User: The target is methylated-DNA--[protein]-cysteine S-methyltransferase from Acidobacteriota, and the binder is a nanobody. Residues are numbered sequentially along each chain.
Target sequence: MAQIPWNQRVWRLVNRIPEGRVASYGQIARLLGEPRKARHVGYALAATPPGLIIPWQRVVNGQGRISFPEHSEKYRRQRGKLEDEGVEFSESGRINLRLFGWQPEG
Starting nanobody: QVQLQESGGGLVQAGDSLRLSCAASGRDFSFYRIGWFRQAPGKEREFVAASLLREYYADSVKGRFTISRNNAKNTVYLQMNSLKPEDTAVYYCVAVLAGRGRGGLPANSYDYWGQGTQVTVSS

This is the structural model for those sequences.
């Protein structure tokens, strides 16, 4: 029935997140009509082909946190990219989704 | 639209303190990163300080200047202590909607600019 594979649907939707905004894995899954597949959004992002450039850094968990461990290189890279886009983190590492959350319907 | 009006500039001597105010008009002040740039004669505009949830300062003013904001009064303040002649400049209040702009600090990240207020520090 679905003509476009799940991973490609995730990549296309994530590519629409504007600079300086973030979306949660759950939000992406819900917008794709699959509210129970938040983890599969993460899998799709991890499977991004080397030649496909998408703003993966703009996807965070439902608490506004980066999902990688805070000591990891991937955490530092994602946080740095988001801070370069003007996104702010609290002292606990949380992003205020009211200020920085993506609102695709305007 | 957002309109910004600076006040509090003037002529002071080195070592003095001065407080600048920026009154903002428009909607949802708490959604804006608001800050200060300055421009000395013959120089490019220079970042001074900005505030939203965190405060940012240029290295040249850290420890001497303090930015604060009062969202209820739609006002941002720049407390400038231990003023030096090199702080002489026109100070501009600046604003950008949170989640817009690159890196948060470059001048081209700010969409709204006040008219500026002159600060002159004599030696």
């Amino acid at each position: 029935m679905a003509q476009i594979p799940w991973n490609q649907r995730v990549w296309r939707l994530v590519n629409r997140i504007p600079e300086g905004r973030v979306a949660s894995y759950g939000q992406i899954a819900r917008l794709l009509g699959e509210p129970r597949k938040a983890r599969h959004v993460g899998y799709a992002l991890a499977a991004t082909p080397p030649g496909l450039i998408i703003p993966w850094q703009r996807v965070v968990n439902g608490q506004g946190r980066i999902s990688f461990p805070e000591h990891s290189e991937k955490y530092r890279r994602q946080r740095g990219k988001l801070e370069d886009e003007g996104v702010e983190f609290s002292e606990s590492g949380r992003i205020n989704l009211r200020l920085f959350g993506w609102q695709p319907e305007g | 639209q957002v309109q910004l009006q600076e006040s509090g500039g003037g002529l002071v001597q080195a070592g003095d303190s001065l407080r600048l105010s920026c009154a903002a008009s428009g909607r949802d002040f708490s959604f804006y990163r608001i800050g200060w740039f300055r421009q000395a004669p013959g120089k490019e505009r220079e970042f001074v300080a900005a505030s939203l949830l965190r405060e940012y300062y240029a290295d040249s003013v850290k420890g001497r200047f303090t930015i604060s904001r009062n969202n209820a009064k739609n006002t941002v303040y720049l407390q400038m202590n231990s003023l030096k002649p090199e702080d002489t400049a026109v100070y501009y209040c600046v604003a950008v909607l949170a989640g817009r702009g690159r890196g948060g600090l470059p001048a081209n990240s700010y969409d709204y600019w006040g008219q500026g207020t002159q600060v002159t520090v004599s030696s």
Everything here, structures and outcomes alike, is a model's prediction; no experiment has tested any of it. Step 1 makes Leu52Lys in CDR2, with Arg102Met and Gly103Glu in CDR3. What happens?

Expert: The modelled interface deteriorates, so the starting sequence remains the working design. Leu52 had packed on the target's Glu88, and Arg102 had formed a salt bridge with its Glu19. With the edits, the model finds no reliable placement. One likely factor is charge: CDR3 loses a positive residue and gains a negative one near an acidic stretch of the target.

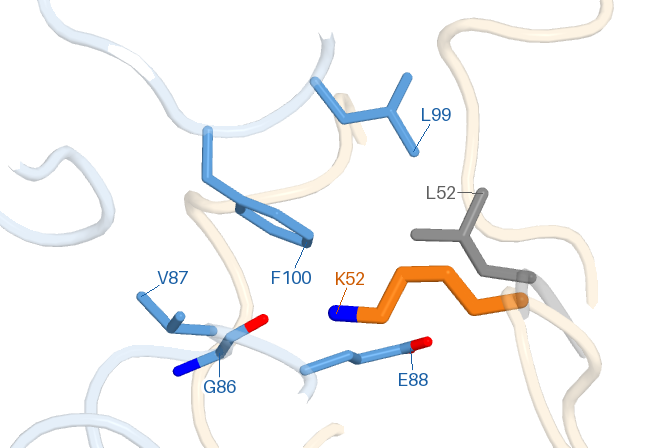
Leu52Lys laid onto the earlier pose, near target Glu88, Leu99 and Phe100 (old side chain gray, new one orange, target residues blue). Throughout, dashed lines are the polar contacts of just the one model drawn; some don't hold up in repeat predictions, and the text doesn't count them.

User: Step 2 changes two CDR3 residues, Leu97Gln and Arg102Gly. How does it fare?

Expert: Predicted affinity rises, and both edits join the working design. Residue 97 only grazes target Arg21 before and after. Arg102 gives up its salt bridge with target Glu19, but Gly102 makes a backbone hydrogen bond to that same residue, and the binder's Gly99 gains one to Arg21. These backbone bonds may make up for the lost charge pair.

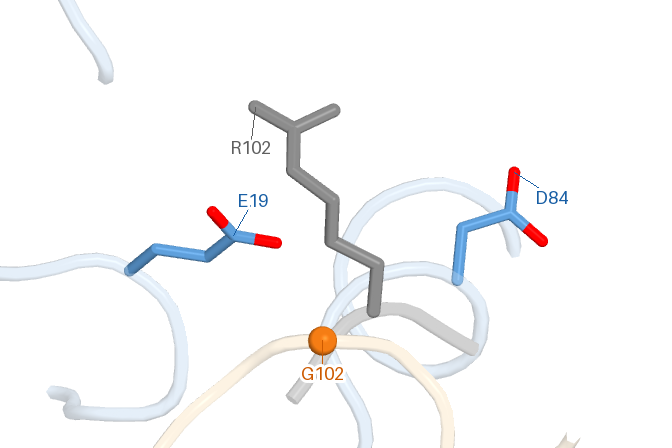
Arg102Gly, with target Glu19 and Asp84.

User: Step 3 pairs Arg33Lys in CDR1 with Leu52Ile in CDR2. Both keep the general character of the side chain. What is the result?

Expert: The modelled interface deteriorates badly, and neither edit is kept. Arg33 bonds to the backbone of target Gly86 and forms a salt bridge with Glu88, while Leu52 packs on Glu88, Leu99 and Phe100. The variant has no dependable pose. Charge and greasiness are both preserved, so the contacts don't explain why the loss is so large, or which edit matters more.

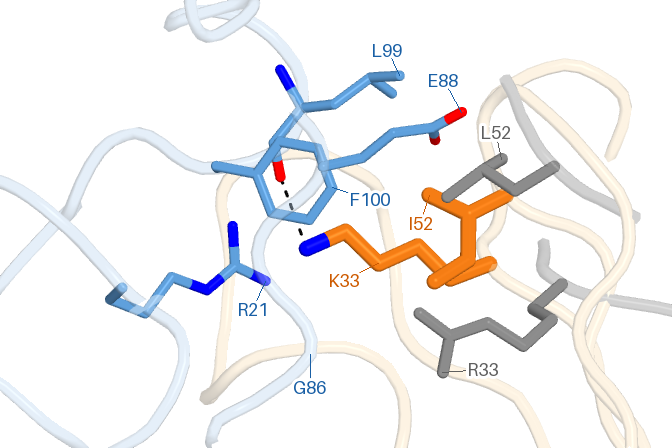
Arg33Lys and Leu52Ile, with target Gly86, Glu88, Leu99 and Phe100.

User: Step 4 enlarges three side chains: Leu52Phe in CDR2, and Ala98Arg and Gly103Leu in CDR3. Does the target accept them?

Expert: Predicted affinity falls steeply, and the working design stands. Ala98 sits against target Leu99 and Phe100 and makes a backbone hydrogen bond to Arg21; Gly103 lies lightly beside Asp84, Glu85 and Gly86. The model cannot place the variant with confidence. A plausible reason is that a large, charged arginine suits the greasy surface beside Ala98 poorly, though the three edits can't be separated.

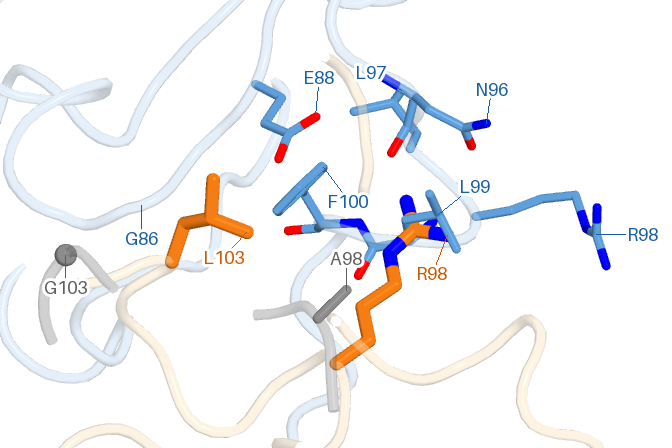
Ala98Arg and Gly103Leu laid onto the earlier pose, near target Gly86, Arg98, Leu99 and Phe100.

User: Step 5 combines Leu52Ala in CDR2 with Gly99Tyr in CDR3. What do the predictions say?

Expert: They show a steep drop in predicted affinity, so both edits are dropped. Leu52's packing on target Glu88, Leu99 and Phe100 and Gly99's backbone hydrogen bond to Arg21 are no longer reliably modelled. Alanine offers less greasy surface than leucine, which probably contributes; tyrosine's share is unknown.

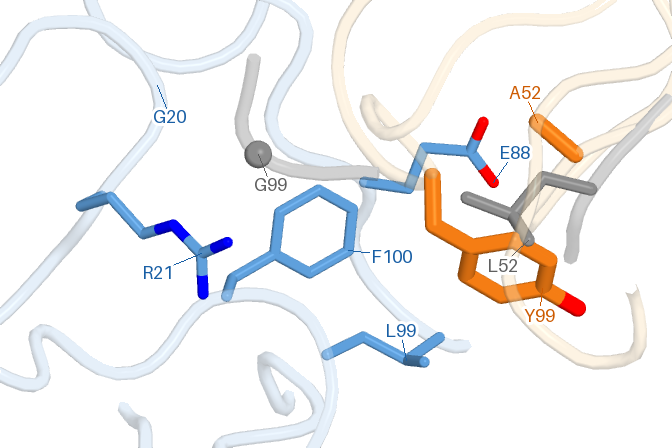
Leu52Ala and Gly99Tyr laid onto the earlier pose, near target Arg21, Glu88, Leu99 and Phe100.

User: Step 6 brings in two aspartates, Tyr56Asp in CDR2 and Gly102Asp in CDR3. What is the effect?

Expert: The modelled interface deteriorates sharply, and the working design is unchanged. Tyr56 packs on target Glu88 and hydrogen-bonds to it, and Gly102 makes its backbone bond to Glu19. Both neighbours are acidic, so repulsion from the new aspartates is a reasonable inference. No confident pose remains to show it directly.

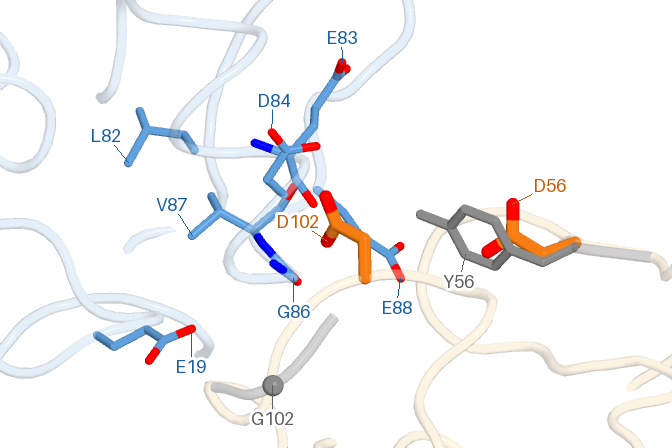
Tyr56Asp and Gly102Asp laid onto the earlier pose, near target Glu19, Asp84 and Glu88.

User: Step 7 makes Ser30Glu in CDR1, Leu53Ile in CDR2 and Gly103Arg in CDR3. How does this trio do?

Expert: Predicted affinity rises strongly, and all three edits are carried forward. Glu30 forms a salt bridge with target Arg98, where Ser30 had only grazed Leu99. Arg103 packs on and pairs with Glu83 and Asp84. Ile53 keeps its predecessor's backbone hydrogen bond to Glu88 and adds packing on Ser90. Some contacts elsewhere disappear, including Arg33's bond to the Gly86 backbone. The new opposite-charge pairs probably help, but the trio shares the credit.

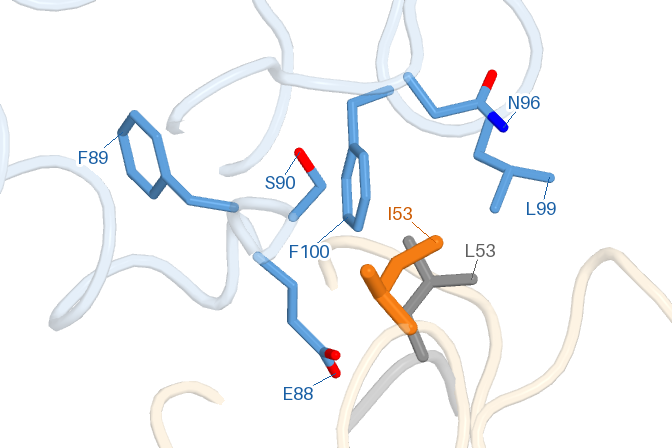
Leu53Ile, with target Glu88, Ser90, Leu99 and Phe100.

User: Step 8 tries Phe31Met in CDR1, Tyr56Glu in CDR2 and Arg103Asn in CDR3. Better or worse?

Expert: Neither: predicted affinity is about level, so the working design stays. Met31 packs on target Arg98 and Leu99 just as Phe31 did. Glu56 loses a light touch on Glu88, and Asn103 loses the salt bridges with Glu83 and Asp84. In return, Leu52 packs on Phe100, and Gly99 and Gly102 regain backbone bonds to Arg21 and Glu19. These gains may offset the losses.

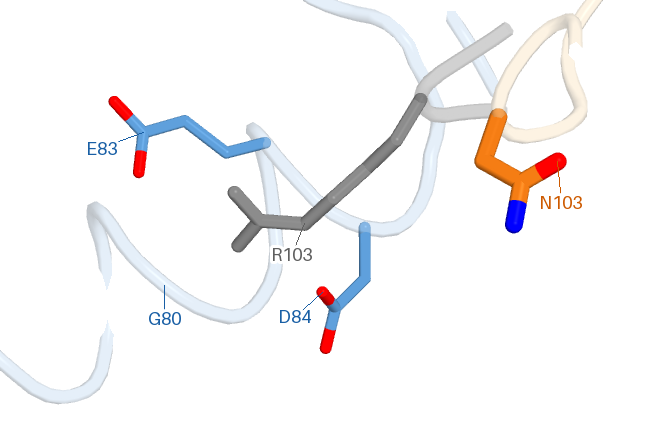
Arg103Asn, with target Gly80, Glu83 and Asp84.

User: Step 9 makes Ile53Leu in CDR2 and Arg103Gly in CDR3. What changes?

Expert: The modelled interface deteriorates, and the edits, which restore the starting residues at both positions, are not kept. Leu53 retains the backbone bond to target Glu88 but no longer packs on Ser90. Gly103 loses the salt bridges with Glu83 and Asp84. Several contacts return elsewhere, including Arg33's bond to the Gly86 backbone, yet they don't compensate. Losing the positive charge beside two acids may matter, although Asn103 in step 8 came at no net cost.

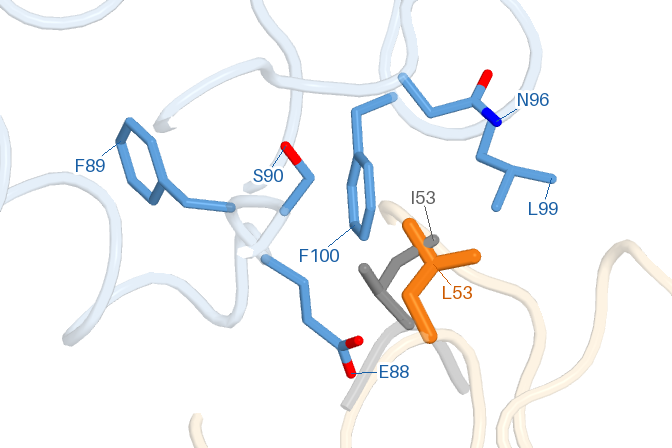
Ile53Leu, with target Glu88, Ser90, Leu99 and Phe100.

User: Step 10 changes two CDR1 residues, Phe31Leu and Arg33Thr. What follows?

Expert: Predicted affinity drops heavily, and the working design holds. Phe31's packing on target Arg98 and Leu99 and Arg33's salt bridge with Glu88 both go, along with any trustworthy pose. Threonine has no charge to pair with Glu88, which is a likely part of the loss.

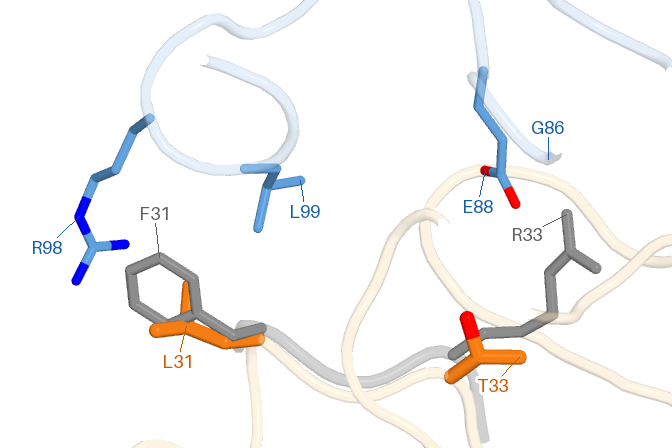
Phe31Leu and Arg33Thr, with target Gly86, Glu88, Arg98 and Leu99.

User: Step 11 puts together Glu30Gly in CDR1, Leu52Arg in CDR2 and Gly102Leu in CDR3. And the outcome?

Expert: The modelled interface deteriorates severely, so none of the three is adopted. Glu30 had paired with target Arg98, Leu52 had packed on Glu88 and Leu99, and Gly102 had brushed the stretch from Glu83 to Gly86. The variant can't be placed reliably. Glycine cannot replace Glu30's charge, but the contacts don't apportion the damage.

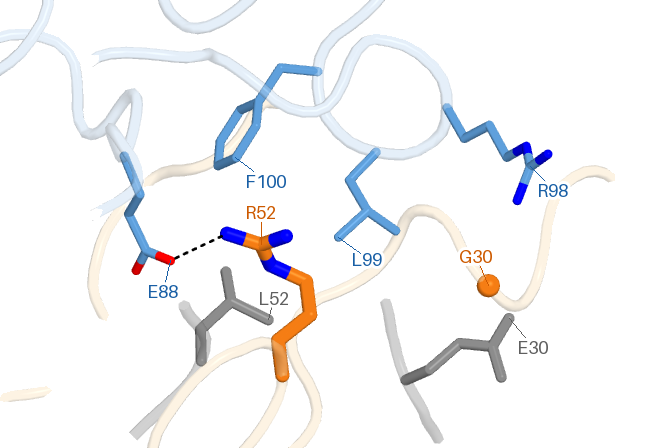
Glu30Gly and Leu52Arg, with target Glu88, Arg98, Leu99 and Phe100.

User: Step 12 makes Ile34Met in CDR1 and Ile53Val in CDR2. Does either matter?

Expert: Together they do: predicted affinity rises, and both enter the working design. Residue 34 has no steady target contact before or after. Val53 keeps the backbone hydrogen bond to target Glu88 and the packing on Glu88 and Ser90, but gives up Leu99. The contacts therefore don't account for the gain.

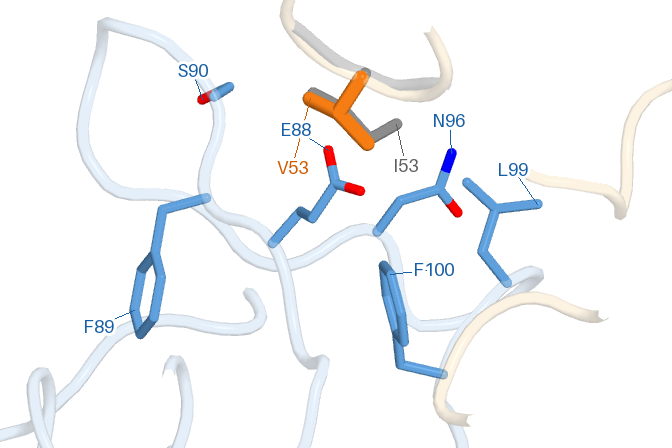
Ile53Val, with target Glu88, Ser90, Leu99 and Phe100.

User: Step 13 makes Glu30Leu and Phe31Asn in CDR1, plus Arg103Leu in CDR3. What is predicted?

Expert: A steep fall in affinity, which leaves the working design as it was. The edits remove both charged partners, Glu30 for target Arg98 and Arg103 for Glu83 and Asp84, as well as Phe31's packing on Arg98 and Leu99. The loss of two charges and an aromatic ring plausibly explains why no firm pose survives.

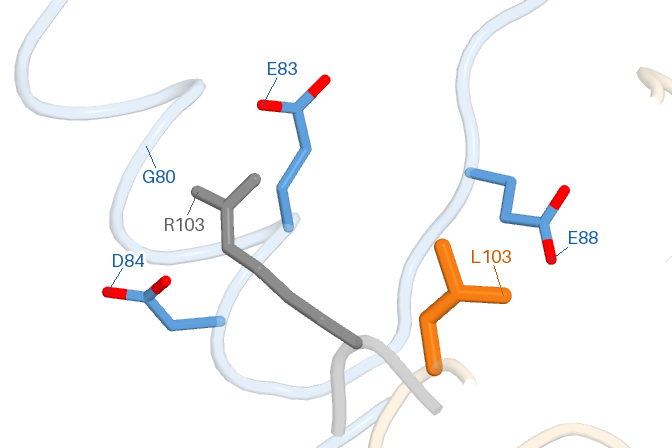
Arg103Leu laid onto the earlier pose, near target Glu83, Asp84 and Glu88.

User: Step 14 alters neighbouring CDR3 residues, Gly102Arg and Arg103Leu, so a positive charge moves along by one. Is that equivalent?

Expert: No, the modelled interface deteriorates greatly, and the edits are set aside. Arg102 does gain a salt bridge with target Glu19 and a side-chain bond to the Asp84 backbone. Leu103 packs on Glu83, Gly86 and Glu88 but forfeits the salt bridges with Glu83 and Asp84. Placing a greasy side chain among acids is probably unfavourable, yet the contacts alone don't explain so large a loss.

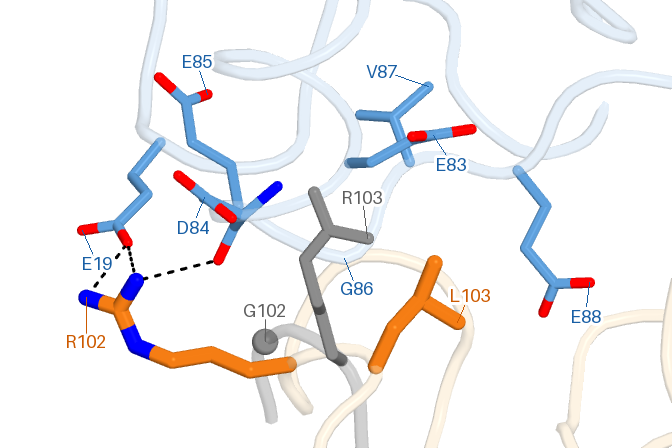
Gly102Arg and Arg103Leu, with target Glu19, Glu83, Asp84 and Gly86.

User: Step 15 makes Phe31Glu in CDR1 and Tyr56His in CDR2. Does another acid near target Arg98 help?

Expert: Not here: predicted affinity falls, and the working design remains. Glu31 forms a salt bridge with target Arg98 and still packs on Leu99, but Glu30 loses its own bridge to that arginine. The two acids may be competing for one partner. His56 grazes Glu88 much as Tyr56 did, and new backbone bonds from Gly99 and Gly102 don't rescue the result.

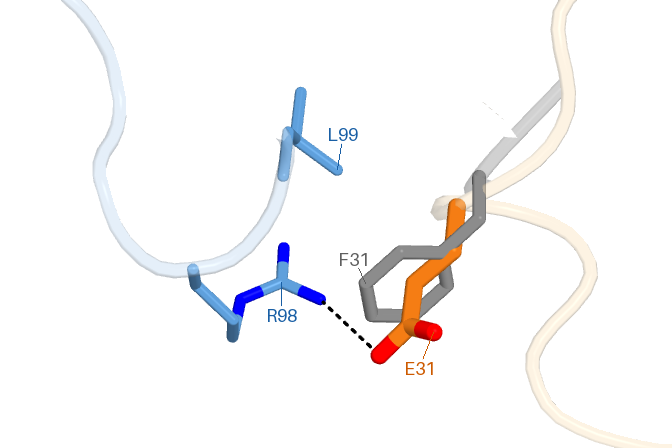
Phe31Glu, with target Arg98 and Leu99.

User: Step 16 pairs Tyr56Lys in CDR2 with Pro106Thr in CDR3. What does it do?

Expert: The modelled interface improves, and both edits are carried forward. Tyr56 had only brushed target Glu88, and Lys56 has no steady contact; residue 106 has none in either form. The one listed gain is Val53 packing on Phe100. A positive charge in the region of Glu88 might help, but the contacts don't establish that.

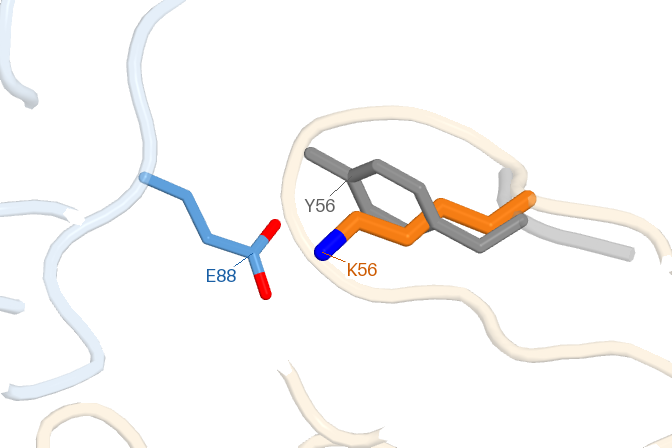
Tyr56Lys, with target Glu88.

User: Step 17 trims two CDR2 side chains, Leu52Ala and Arg54Val. What is lost or gained?

Expert: Much is lost: predicted affinity falls sharply, and the working design stays put. Leu52 packs on target Glu88, Leu99 and Phe100. Arg54 sits near the like-charged Arg79, but its side chain also bonds to the Phe89 backbone and packs on Glu91. Valine cannot make that hydrogen bond, a probable contributor alongside the smaller residue at 52.

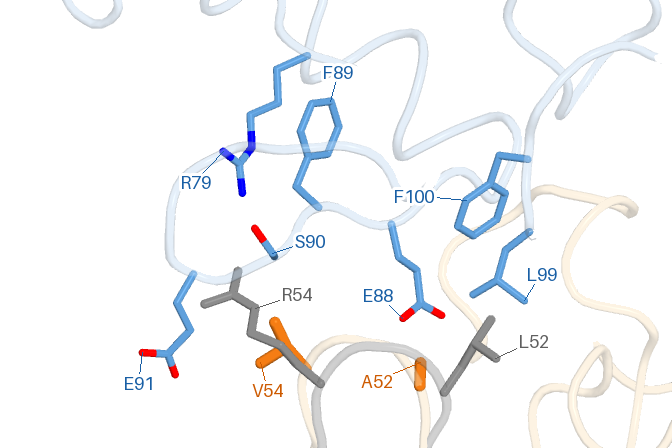
Leu52Ala and Arg54Val laid onto the earlier pose, near target Arg79, Glu88, Phe89 and Glu91.

User: Step 18 makes Arg100Glu and Gly102Arg, both in CDR3. How does it come out?

Expert: The modelled interface deteriorates markedly, and neither edit is kept. Arg100 had only touched target Gly86, and Gly102 had lightly met Glu83 through Gly86. The model offers no secure pose. A new glutamate near this acidic stretch is a plausible problem, but the pair cannot be untangled.

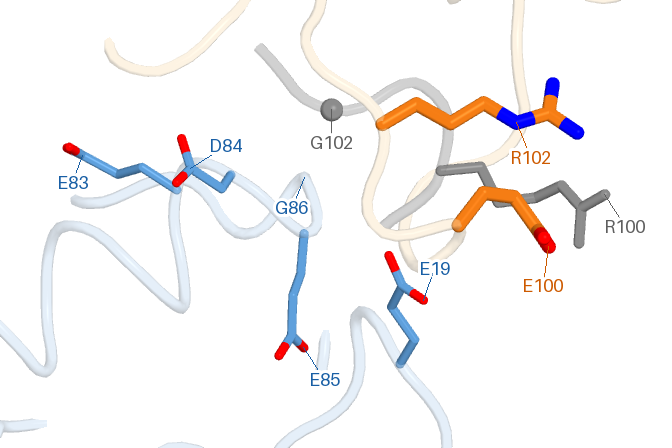
Arg100Glu and Gly102Arg laid onto the earlier pose, near target Glu19, Glu83, Asp84 and Gly86.

User: Which design is best overall, and what does this target want from a binder?

Expert: The best is the working design from step 16, predicted to be far better than the start.
Final nanobody: QVQLQESGGGLVQAGDSLRLSCAASGRDFEFYRMGWFRQAPGKEREFVAASLVREKYADSVKGRFTISRNNAKNTVYLQMNSLKPEDTAVYYCVAVQAGRGGRGLTANSYDYWGQGTQVTVSS

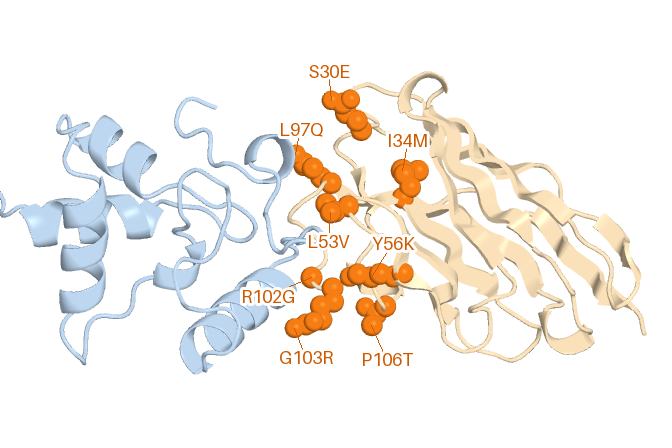
The whole final complex, with the target pale blue, the nanobody pale orange and the side chains that differ from the start as orange spheres.

The predictions favor a greasy centre ringed by matched charges. Leu52 packs on target Glu88, Leu99 and Phe100; every replacement tried there, whether large, small or charged, belonged to a losing step, though never alone. Phe31 covers Arg98 and Leu99. Methionine was tolerated there, while leucine, asparagine and glutamate came with losses. At 53, a branched residue, isoleucine or valine, accompanied the gains.

For charge, they favor Glu30 facing target Arg98, Arg33 facing Glu88, and Arg103 facing Glu83 and Asp84. Arg103 is the least certain, since asparagine came through about level. Arg54 looks worth keeping for its bond to the Phe89 backbone, on the evidence of one paired step.

In CDR3, small residues look safest at 98, 99 and 102, where Ala98 packs on Phe100 and makes a backbone bond to Arg21. The larger replacements tried at these positions in the working design all came in losing steps. It also seems wise to avoid new acids in CDR3 near target Glu19, Glu83 and Asp84, and leucine at 103. Because the edits always came in groups, these are leanings rather than isolated effects.